Side-chain substitutions in a minibinder against a BLUF domain-containing protein

The target was a BLUF domain-containing protein from Alphaproteobacteria.

Target sequence: MVLHRVVYASQPFGFDQAMLNGILADARRCNARDDITGALICRADLYLQWLEGPEPAVRGAYARIARDHRHLGVRCLLEGSVDERLFPNWAMRDDPARSWIWSPDEIAAGTMELASEADIIAVFARIAAEPV

Starting minibinder sequence: GVRELFRKIGRARSRRERRKYLRQLRRESPRAYAIAEGFLEGGSLDDVEFSERDVELGKDLHIAMLPYLRRHPKKYKRFQRSQQKMFRAYLRNQ

Predicted starting complex, target first:
Amino acid sequence: MVLHRVVYASQPFGFDQAMLNGILADARRCNARDDITGALICRADLYLQWLEGPEPAVRGAYARIARDHRHLGVRCLLEGSVDERLFPNWAMRDDPARSWIWSPDEIAAGTMELASEADIIAVFARIAAEPV
Amino acid sequence: GVRELFRKIGRARSRRERRKYLRQLRRESPRAYAIAEGFLEGGSLDDVEFSERDVELGKDLHIAMLPYLRRHPKKYKRFQRSQQKMFRAYLRNQ
């Protein structure tokens, strides 16, 4: 089966734990319904999300995400077909800020937007390989 | 327009320059000015009903202010608290 994958970045609007909990609850509910799996990296300065599943479902989810008021500056970093899921057991794996992901200074400098496809995939592949 | 003034406010190199553009903003859009004052100076937006357009103005301001806010972490935290207040008030009215 051919799957679709989107990776996007955004700037949180009004970030706190309650806001994040709501985002995760919505994502898990919608993703379970739509056969979407993925991961969300969440920091006060960055949401970075991997979505994978049937193409119409992933495109629909991304459209809803782009209109969501809980963040701003939504931009797609990767989009395309993939042969298998990276997060097959996760409607949405949440991952708090980690030191080996782009630092706030690197985000501010635009380093993430210049990253290669391989670099972006490597970030999520490392998350997928780490114990919960 | 309002977006252009927000960009000028975010790029201002001094408090004097920022106040100049804030005065222009007040003349052009008193509503956008009230939001900017609430976010930047901790002014009150209490008892104000927030529309979807107000949330969009807050987002436009945030984008425009990022270069400034990144250099001033304590002000960024205050800015985020104002965003949280606005968004919670907006949701209560939906």
């Amino acid at each position: 089966m051919v799957l679709h994958r989107v990776v996007y970045a955004s700037q949180p609007f009004g970030f706190d734990q309650a806001m994040l909990n709501g985002i995760l609850a919505d994502a898990r509910r919608c993703n379970a319904r739509d056969d979407i799996t993925g991961a969300l990296i969440c920091r006060a300065d960055l949401y970075l999300q991997w979505l994978e599943g049937p193409e119409p479902a992933v495109r629909g989810a991304y459209a809803r995400i782009a209109r969501d008021h809980r963040h701003l500056g939504v931009r797609c970093l990767l989009e395309g077909s993939v042969d298998e899921r990276l997060f097959p057991n996760w409607a949405m794996r949440d991952d708090p800020a980690r030191s080996w992901i782009w630092s706030p200074d690197e985000i501010a400098a635009g380093t993430m937007e210049l990253a290669s496809e391989a670099d972006i995939i490597a970030v999520f592949a490392r998350i997928a390989a780490e114990p919960v | 327009g309002v977006r252009e003034l927000f960009r000028k406010i975010g790029r201002a190199r001094s408090r004097r320059e920022r106040r100049k553009y804030l005065r222009q903003l007040r003349r052009e859009s008193p509503r956008a000015y009230a939001i900017a004052e609430g976010f930047l100076e901790g002014g009150s937006l209490d008892d104000v009903e927030f529309s979807e357009r107000d949330v969009e103005l807050g987002k436009d301001l945030h984008i425009a202010m990022l270069p400034y806010l990144r250099r001033h972490p304590k002000k960024y935290k205050r800015f985020q608290r104002s965003q949280q207040k606005m968004f919670r008030a907006y949701l209560r009215n939906q």

Every structure and binding verdict here is a prediction from modelling, and none was measured.

1. We began with the starting design as the baseline, meaning the best design so far, and changed Gly58 to Ser. This glycine, in the binder's fourth helix, only grazed the target's Phe13. The predicted verdict was destabilizing for binding, and the substitution was dropped. The variant could not be placed on the target with confidence, so its contacts were unknown. Possibly there was too little room beside Phe13 for even a small polar side chain.

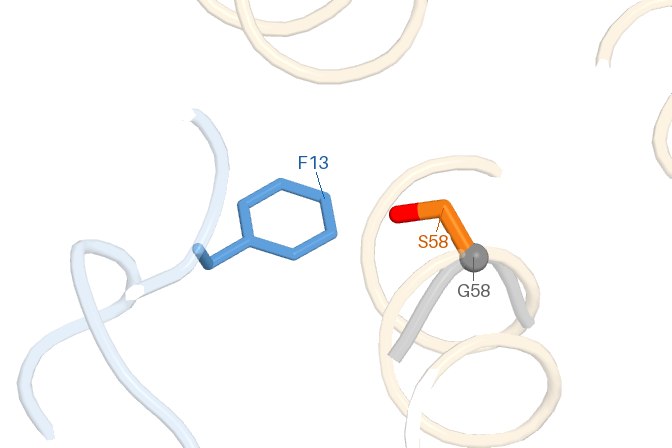
Gly58 to Ser, overlaid on the baseline pose near target Phe13, with the old residue in gray, the new one in orange and the target in blue. Only one of the repeated predictions is pictured each time, with dashes for its possible hydrogen bonds; some don't hold up in repeat predictions, and the text doesn't count them.

2. Next came Gln84 to Asn, in the fifth helix. The glutamine lay against the target's Gly14 and Asp16 and hydrogen-bonded to the backbone of Phe15. Think of this one as a large upgrade to predicted binding; it became the baseline. Asparagine kept those interactions, packed against Phe15 and added a hydrogen bond to Asp16. Nearby, the binder's Gln80 and Gln83 settled against Gly14, and Gln80 bonded to the backbone of target Ala44, although binder Phe87 lost touch with Phe13. The shorter amide probably let the helix sit more snugly against this loop.

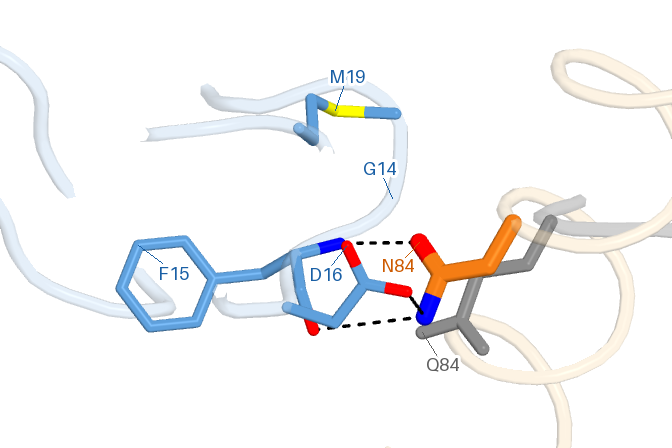
Gln84 to Asn, with target Gly14, Phe15, Asp16 and Met19.

3. Back in the fourth helix, we changed Glu52 to Pro. The glutamate rested against the target's His69 and hydrogen-bonded to it. By the model's reckoning, this variant was a weaker binder than the baseline, and we left it behind. Proline made no lasting contact, and the binder's Gln80 came away from target Gly14. Proline restricts the backbone and lacks an amide hydrogen, so a disturbed helix may have mattered more than the missing glutamate.

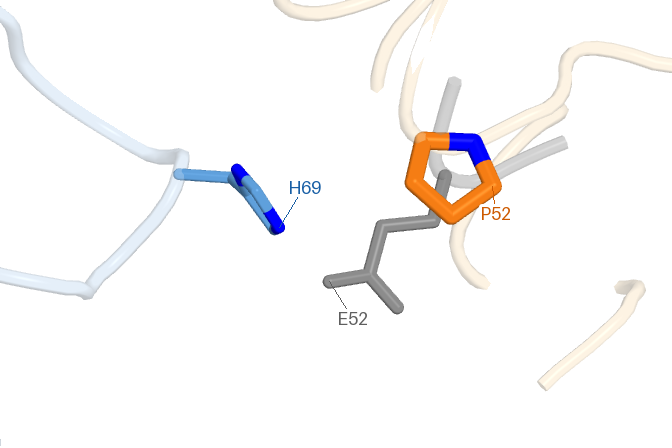
Glu52 to Pro, with target His69.

4. The next substitution was Arg88 to Lys, where the fifth helix formed a salt bridge with the target's Asp16. Per the model, binding moved neither up nor down to any real degree, so arginine stayed. Lysine kept the positive charge but found no steady partner. That suggested the bridge contributed little, as is common for charge pairs exposed to water.

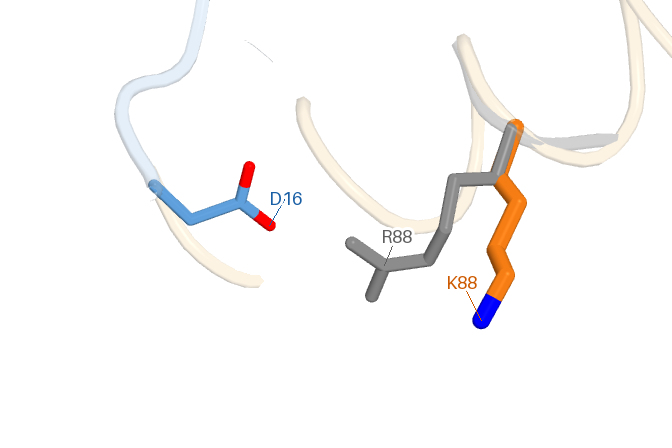
Arg88 to Lys, with target Asp16.

5. We then changed Lys59 to Tyr. In the baseline, this fourth-helix lysine lay against the target's Phe13 and Leu72. The computed verdict was strongly detrimental, and lysine was retained. No reliable bound arrangement emerged for the variant. A broad, rigid ring may have been unable to occupy the space that a slender, flexible, positively charged side chain had filled.

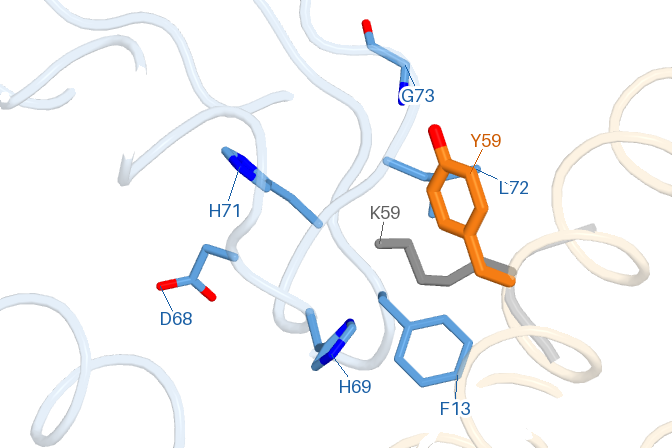
Lys59 to Tyr, overlaid on the baseline pose, with target Phe13, Asp68, His69, His71 and Leu72.

6. At the same position, between the target's Phe13 and Leu72, we tried Lys59 to Val. So, this variant versus the baseline: it was predicted to bind far more weakly, and was set aside. Again the model could not settle on a placement. Valine is small and hydrophobic, so excess bulk could not explain both results. Lysine's reach, its charged tip or both seemed to matter.

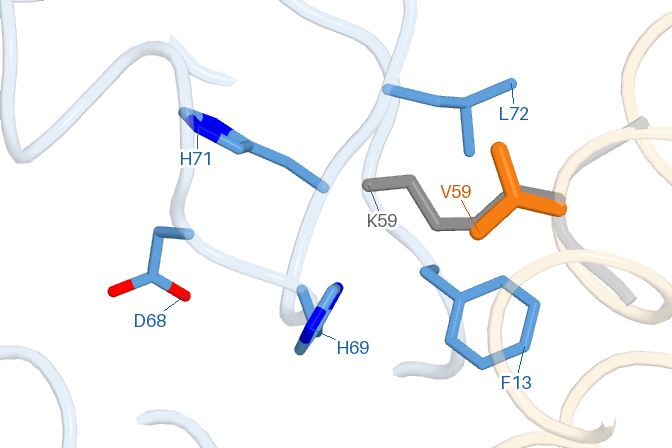
Lys59 to Val, overlaid on the baseline pose, with target Phe13, Asp68, His69, His71 and Leu72.

7. Further along the fourth helix, we changed the binder's Arg70 to Tyr. The arginine had leaned on Ala108, in a target helix. The predicted verdict was stabilizing for binding, and we carried the tyrosine forward. It kept the Ala108 contact and hydrogen-bonded to the target's Gln11, while the binder's His62 and Tyr76 gave up their contacts with that glutamine. Binder Lys59 also gained a bond to the backbone of target Asp68. A ring with a hydroxyl at its end plausibly suited a spot offering both a small nonpolar surface and an amide partner.

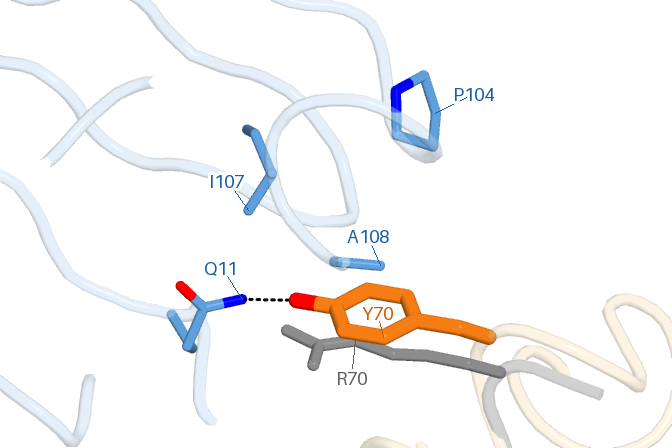
Binder Arg70 to Tyr, with target Gln11, Pro104, Ile107 and Ala108.

8. The next variant carried Lys59 to Thr. In this baseline, the lysine touched the target's Phe13, His69 and Leu72, and hydrogen-bonded to His69 and the backbone of Asp68. This amounted to a large downgrade to predicted binding, and the baseline stood. The variant had no dependable bound structure. Threonine can donate a hydrogen bond, but it is short and uncharged, and presumably could not reach the loop as lysine did.

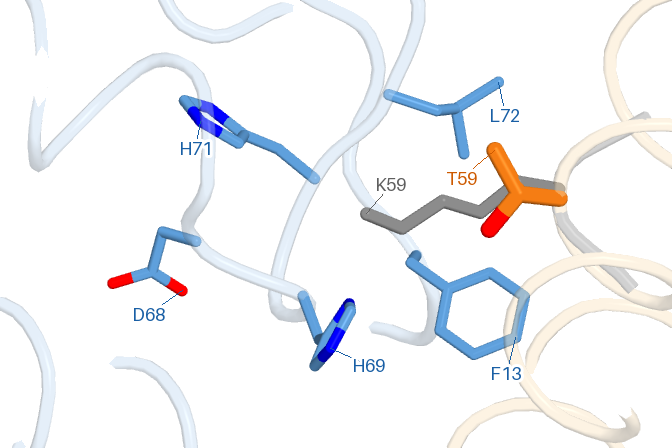
Lys59 to Thr, overlaid on the baseline pose, with target Phe13, Asp68, His69, His71 and Leu72.

9. One helical turn away, we changed Val55 to Ile. The valine sat against the target's His69. By the model's reckoning, the variant was a stronger binder, and it became the baseline. Isoleucine held on to His69 and also reached Phe13, although the binder's Lys59 lost its hydrogen bond to His69. The extra carbon probably filled space between the target's two rings while preserving the branched, nonpolar character of the position.

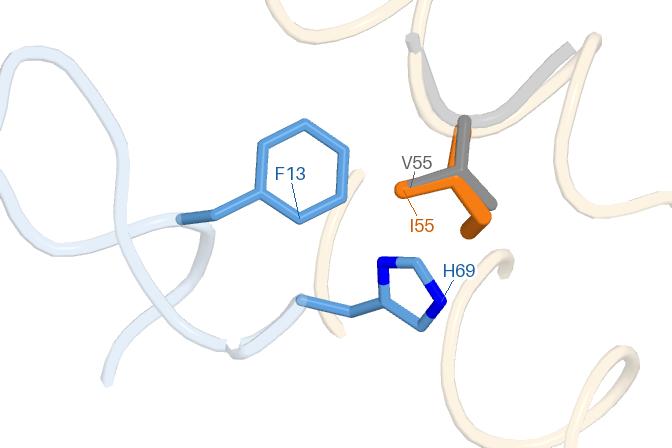
Val55 to Ile, with target Phe13 and His69.

10. We then paired Ile63 to Leu with Leu66 to Arg, both in the fourth helix. Ile63 packed against the target's Leu72, while Leu66 just brushed its Gln11. Per the model, binding stayed about level, and neither substitution was kept. Leu63 maintained the Leu72 contact, and Arg66 landed near the target's Arg75, a like charge. Any repulsion may have been mild or offset by the other change; the pair could not tell us which.

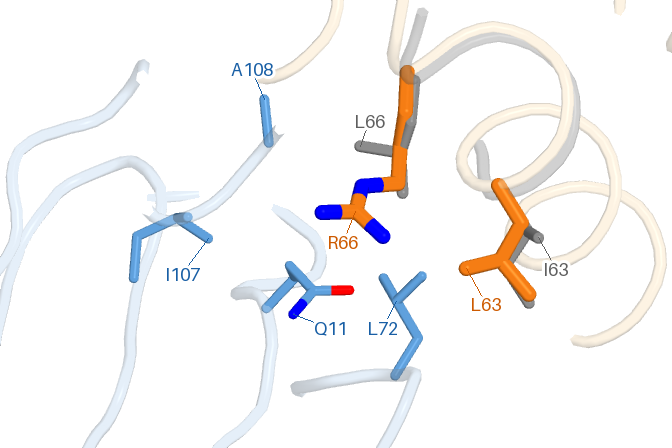
Ile63 to Leu and Leu66 to Arg, with target Gln11, Leu72, Ile107 and Ala108.

11. In the fifth helix, we changed Tyr76 to Phe, removing the hydroxyl from a ring that now lay against the target's Asp45. The computed verdict was inconsequential, and tyrosine remained. Phenylalanine had no persistent contact with the target. Apparently neither the hydroxyl nor the Asp45 contact added much in this baseline.

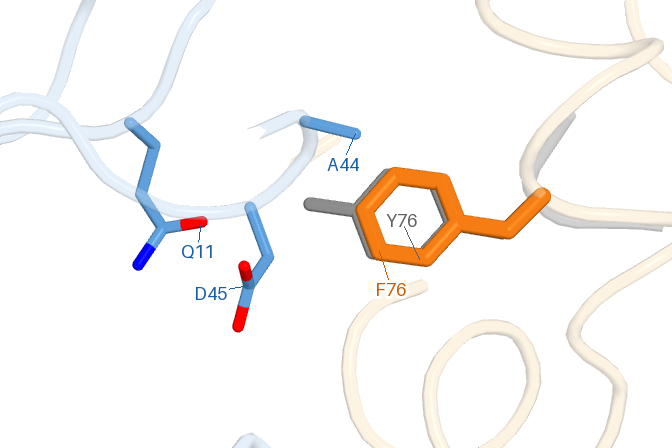
Tyr76 to Phe, with target Gln11, Ala44 and Asp45.

12. Another pair followed in the fifth helix, Phe87 to Leu and Leu91 to Glu. Phe87 packed against the target's Met19, His69 and Arg70, whereas Leu91 had no regular partner there. Set against the baseline, this variant was predicted to bind more tightly, and both substitutions were carried forward. Leu87 kept the ring's partners and added Phe13, which the binder's Ile55 no longer touched. Glu91 stayed clear of the target. Leucine may have fitted the site better, or glutamate may have helped the helix or the overall charge, but neither was tested alone.

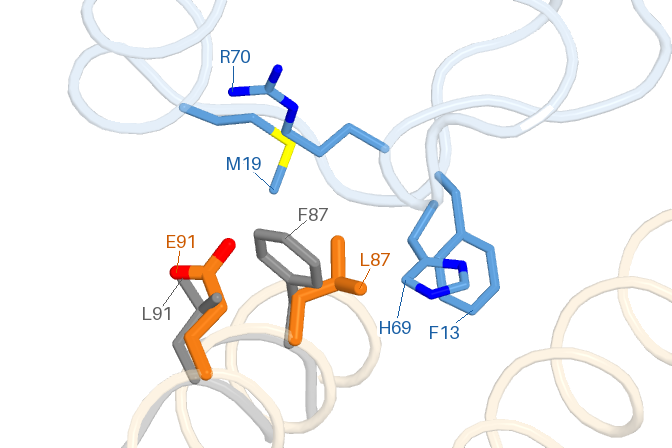
Phe87 to Leu and Leu91 to Glu, with target Phe13, Met19, His69 and Arg70.

13. We next changed Arg78 to Ala, at a fifth-helix position with no sustained target contact. The prediction was neutral for binding, so the baseline was unchanged. Alanine made no contact either. It is comfortable in helices, and the arginine's charge seemed dispensable this far from the target.

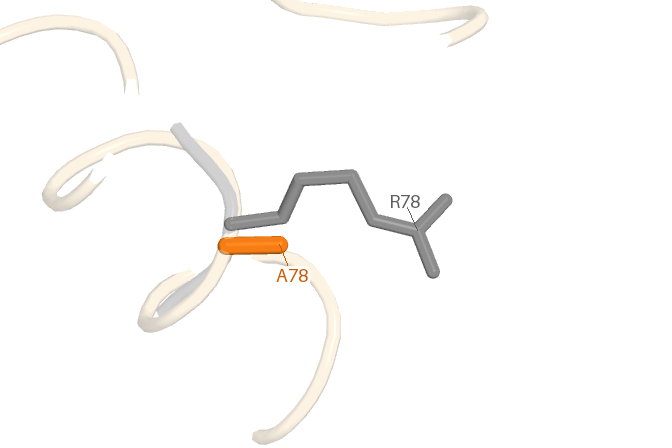
Arg78 to Ala, with no target residue close enough to be drawn.

14. Then came Gln83 to Met, also in the fifth helix. The glutamine lay against the target's Phe13 and hydrogen-bonded to the backbone of Gly14. Think of this as a large downgrade to modelled binding; we kept the glutamine. Methionine packed against both Phe13 and Gly14, but the hydrogen bond was gone. The side chains are similar in length, which pointed to the amide as the important feature. Covering a polar backbone group without giving it a partner was probably costly.

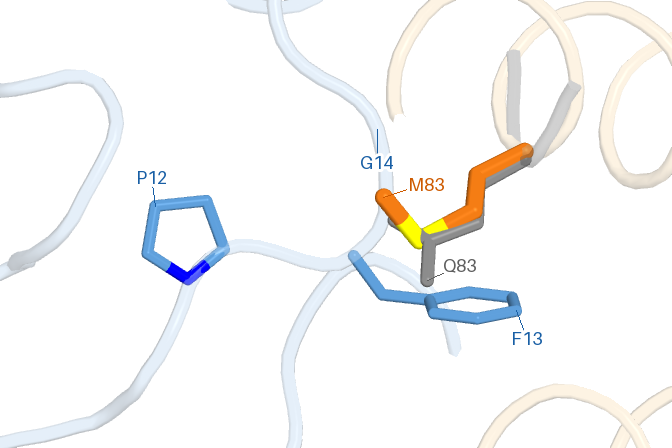
Gln83 to Met, with target Pro12, Phe13 and Gly14.

15. We returned to the fourth helix with Glu52 to Ala. The glutamate still rested against the target's His69. By the model's reckoning, the variant was about as good a binder as the baseline, and it was not adopted. Alanine made only a glancing contact with His69. The glutamate side chain therefore looked expendable, supporting the idea that proline's earlier effect had come through the backbone.

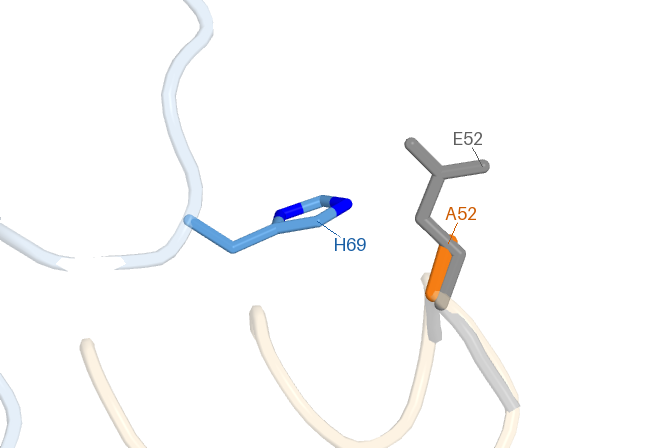
Glu52 to Ala, with target His69.

16. We combined Lys59 to Glu with Gln83 to Met. Lys59 touched the target's Phe13, His69 and Leu72 and bonded to the backbones of Asp68 and His71, while Gln83 touched Phe13 and bonded to the backbone of Gly14. Per the model, binding moved sharply downward, and the pair was discarded. No trustworthy placement was found. Glutamate would be a poor partner for backbone carbonyls that accept hydrogen bonds from lysine, but Met83 had already been very damaging alone, so glutamate's share could not be separated.

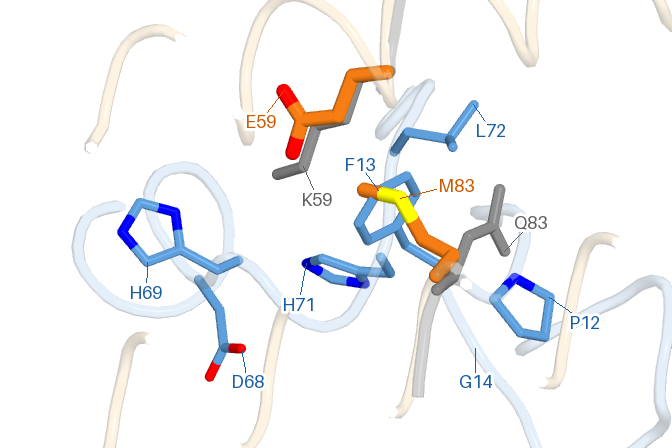
Lys59 to Glu and Gln83 to Met, overlaid on the baseline pose, with target Phe13, Gly14, Asp68, His69, His71 and Leu72.

The best design overall was variant 12, carrying Val55 to Ile, Arg70 to Tyr, Gln84 to Asn, Phe87 to Leu and Leu91 to Glu. Its interface was modelled with confidence, and its predicted binding was far better than that of the starting design.

Final sequence: GVRELFRKIGRARSRRERRKYLRQLRRESPRAYAIAEGFLEGGSLDDVEFSERDIELGKDLHIAMLPYLYRHPKKYKRFQRSQNKMLRAYERNQ

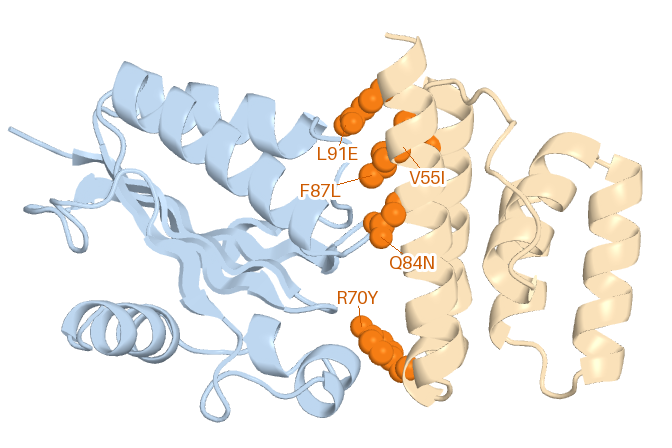
The final complex, with the target in pale blue, the binder in pale orange and the side chains that differ from the start as orange spheres.

So what did this target want? The predictions favored a binder whose fourth and fifth helices gripped two target loops, one from Phe13 to Asp16 and the other from Asp68 to Leu72. Polar side chains that bonded to the backbone of those loops appeared central: a long, positively charged lysine at binder position 59, glutamine at 83 and the shorter asparagine at 84.

Around them, the predictions favored branched nonpolar residues. Binder Ile55 lay against target His69, Ile63 against Leu72, and Leu87, tested only together with Glu91, against Phe13, Met19, His69 and Arg70. Tyrosine at binder position 70 was preferred for spanning the target's Gln11 and Ala108. The binder's Phe39 and Met86 also covered Phe13, and its Tyr90 met His69, but these were never varied.

The model tolerated alanine at binder positions 52 and 78, phenylalanine at 76 and lysine at 88. It disfavored proline at 52 and serine in place of Gly58, and above all it disfavored replacing Lys59 or trading the amide of Gln83 for a nonpolar side chain.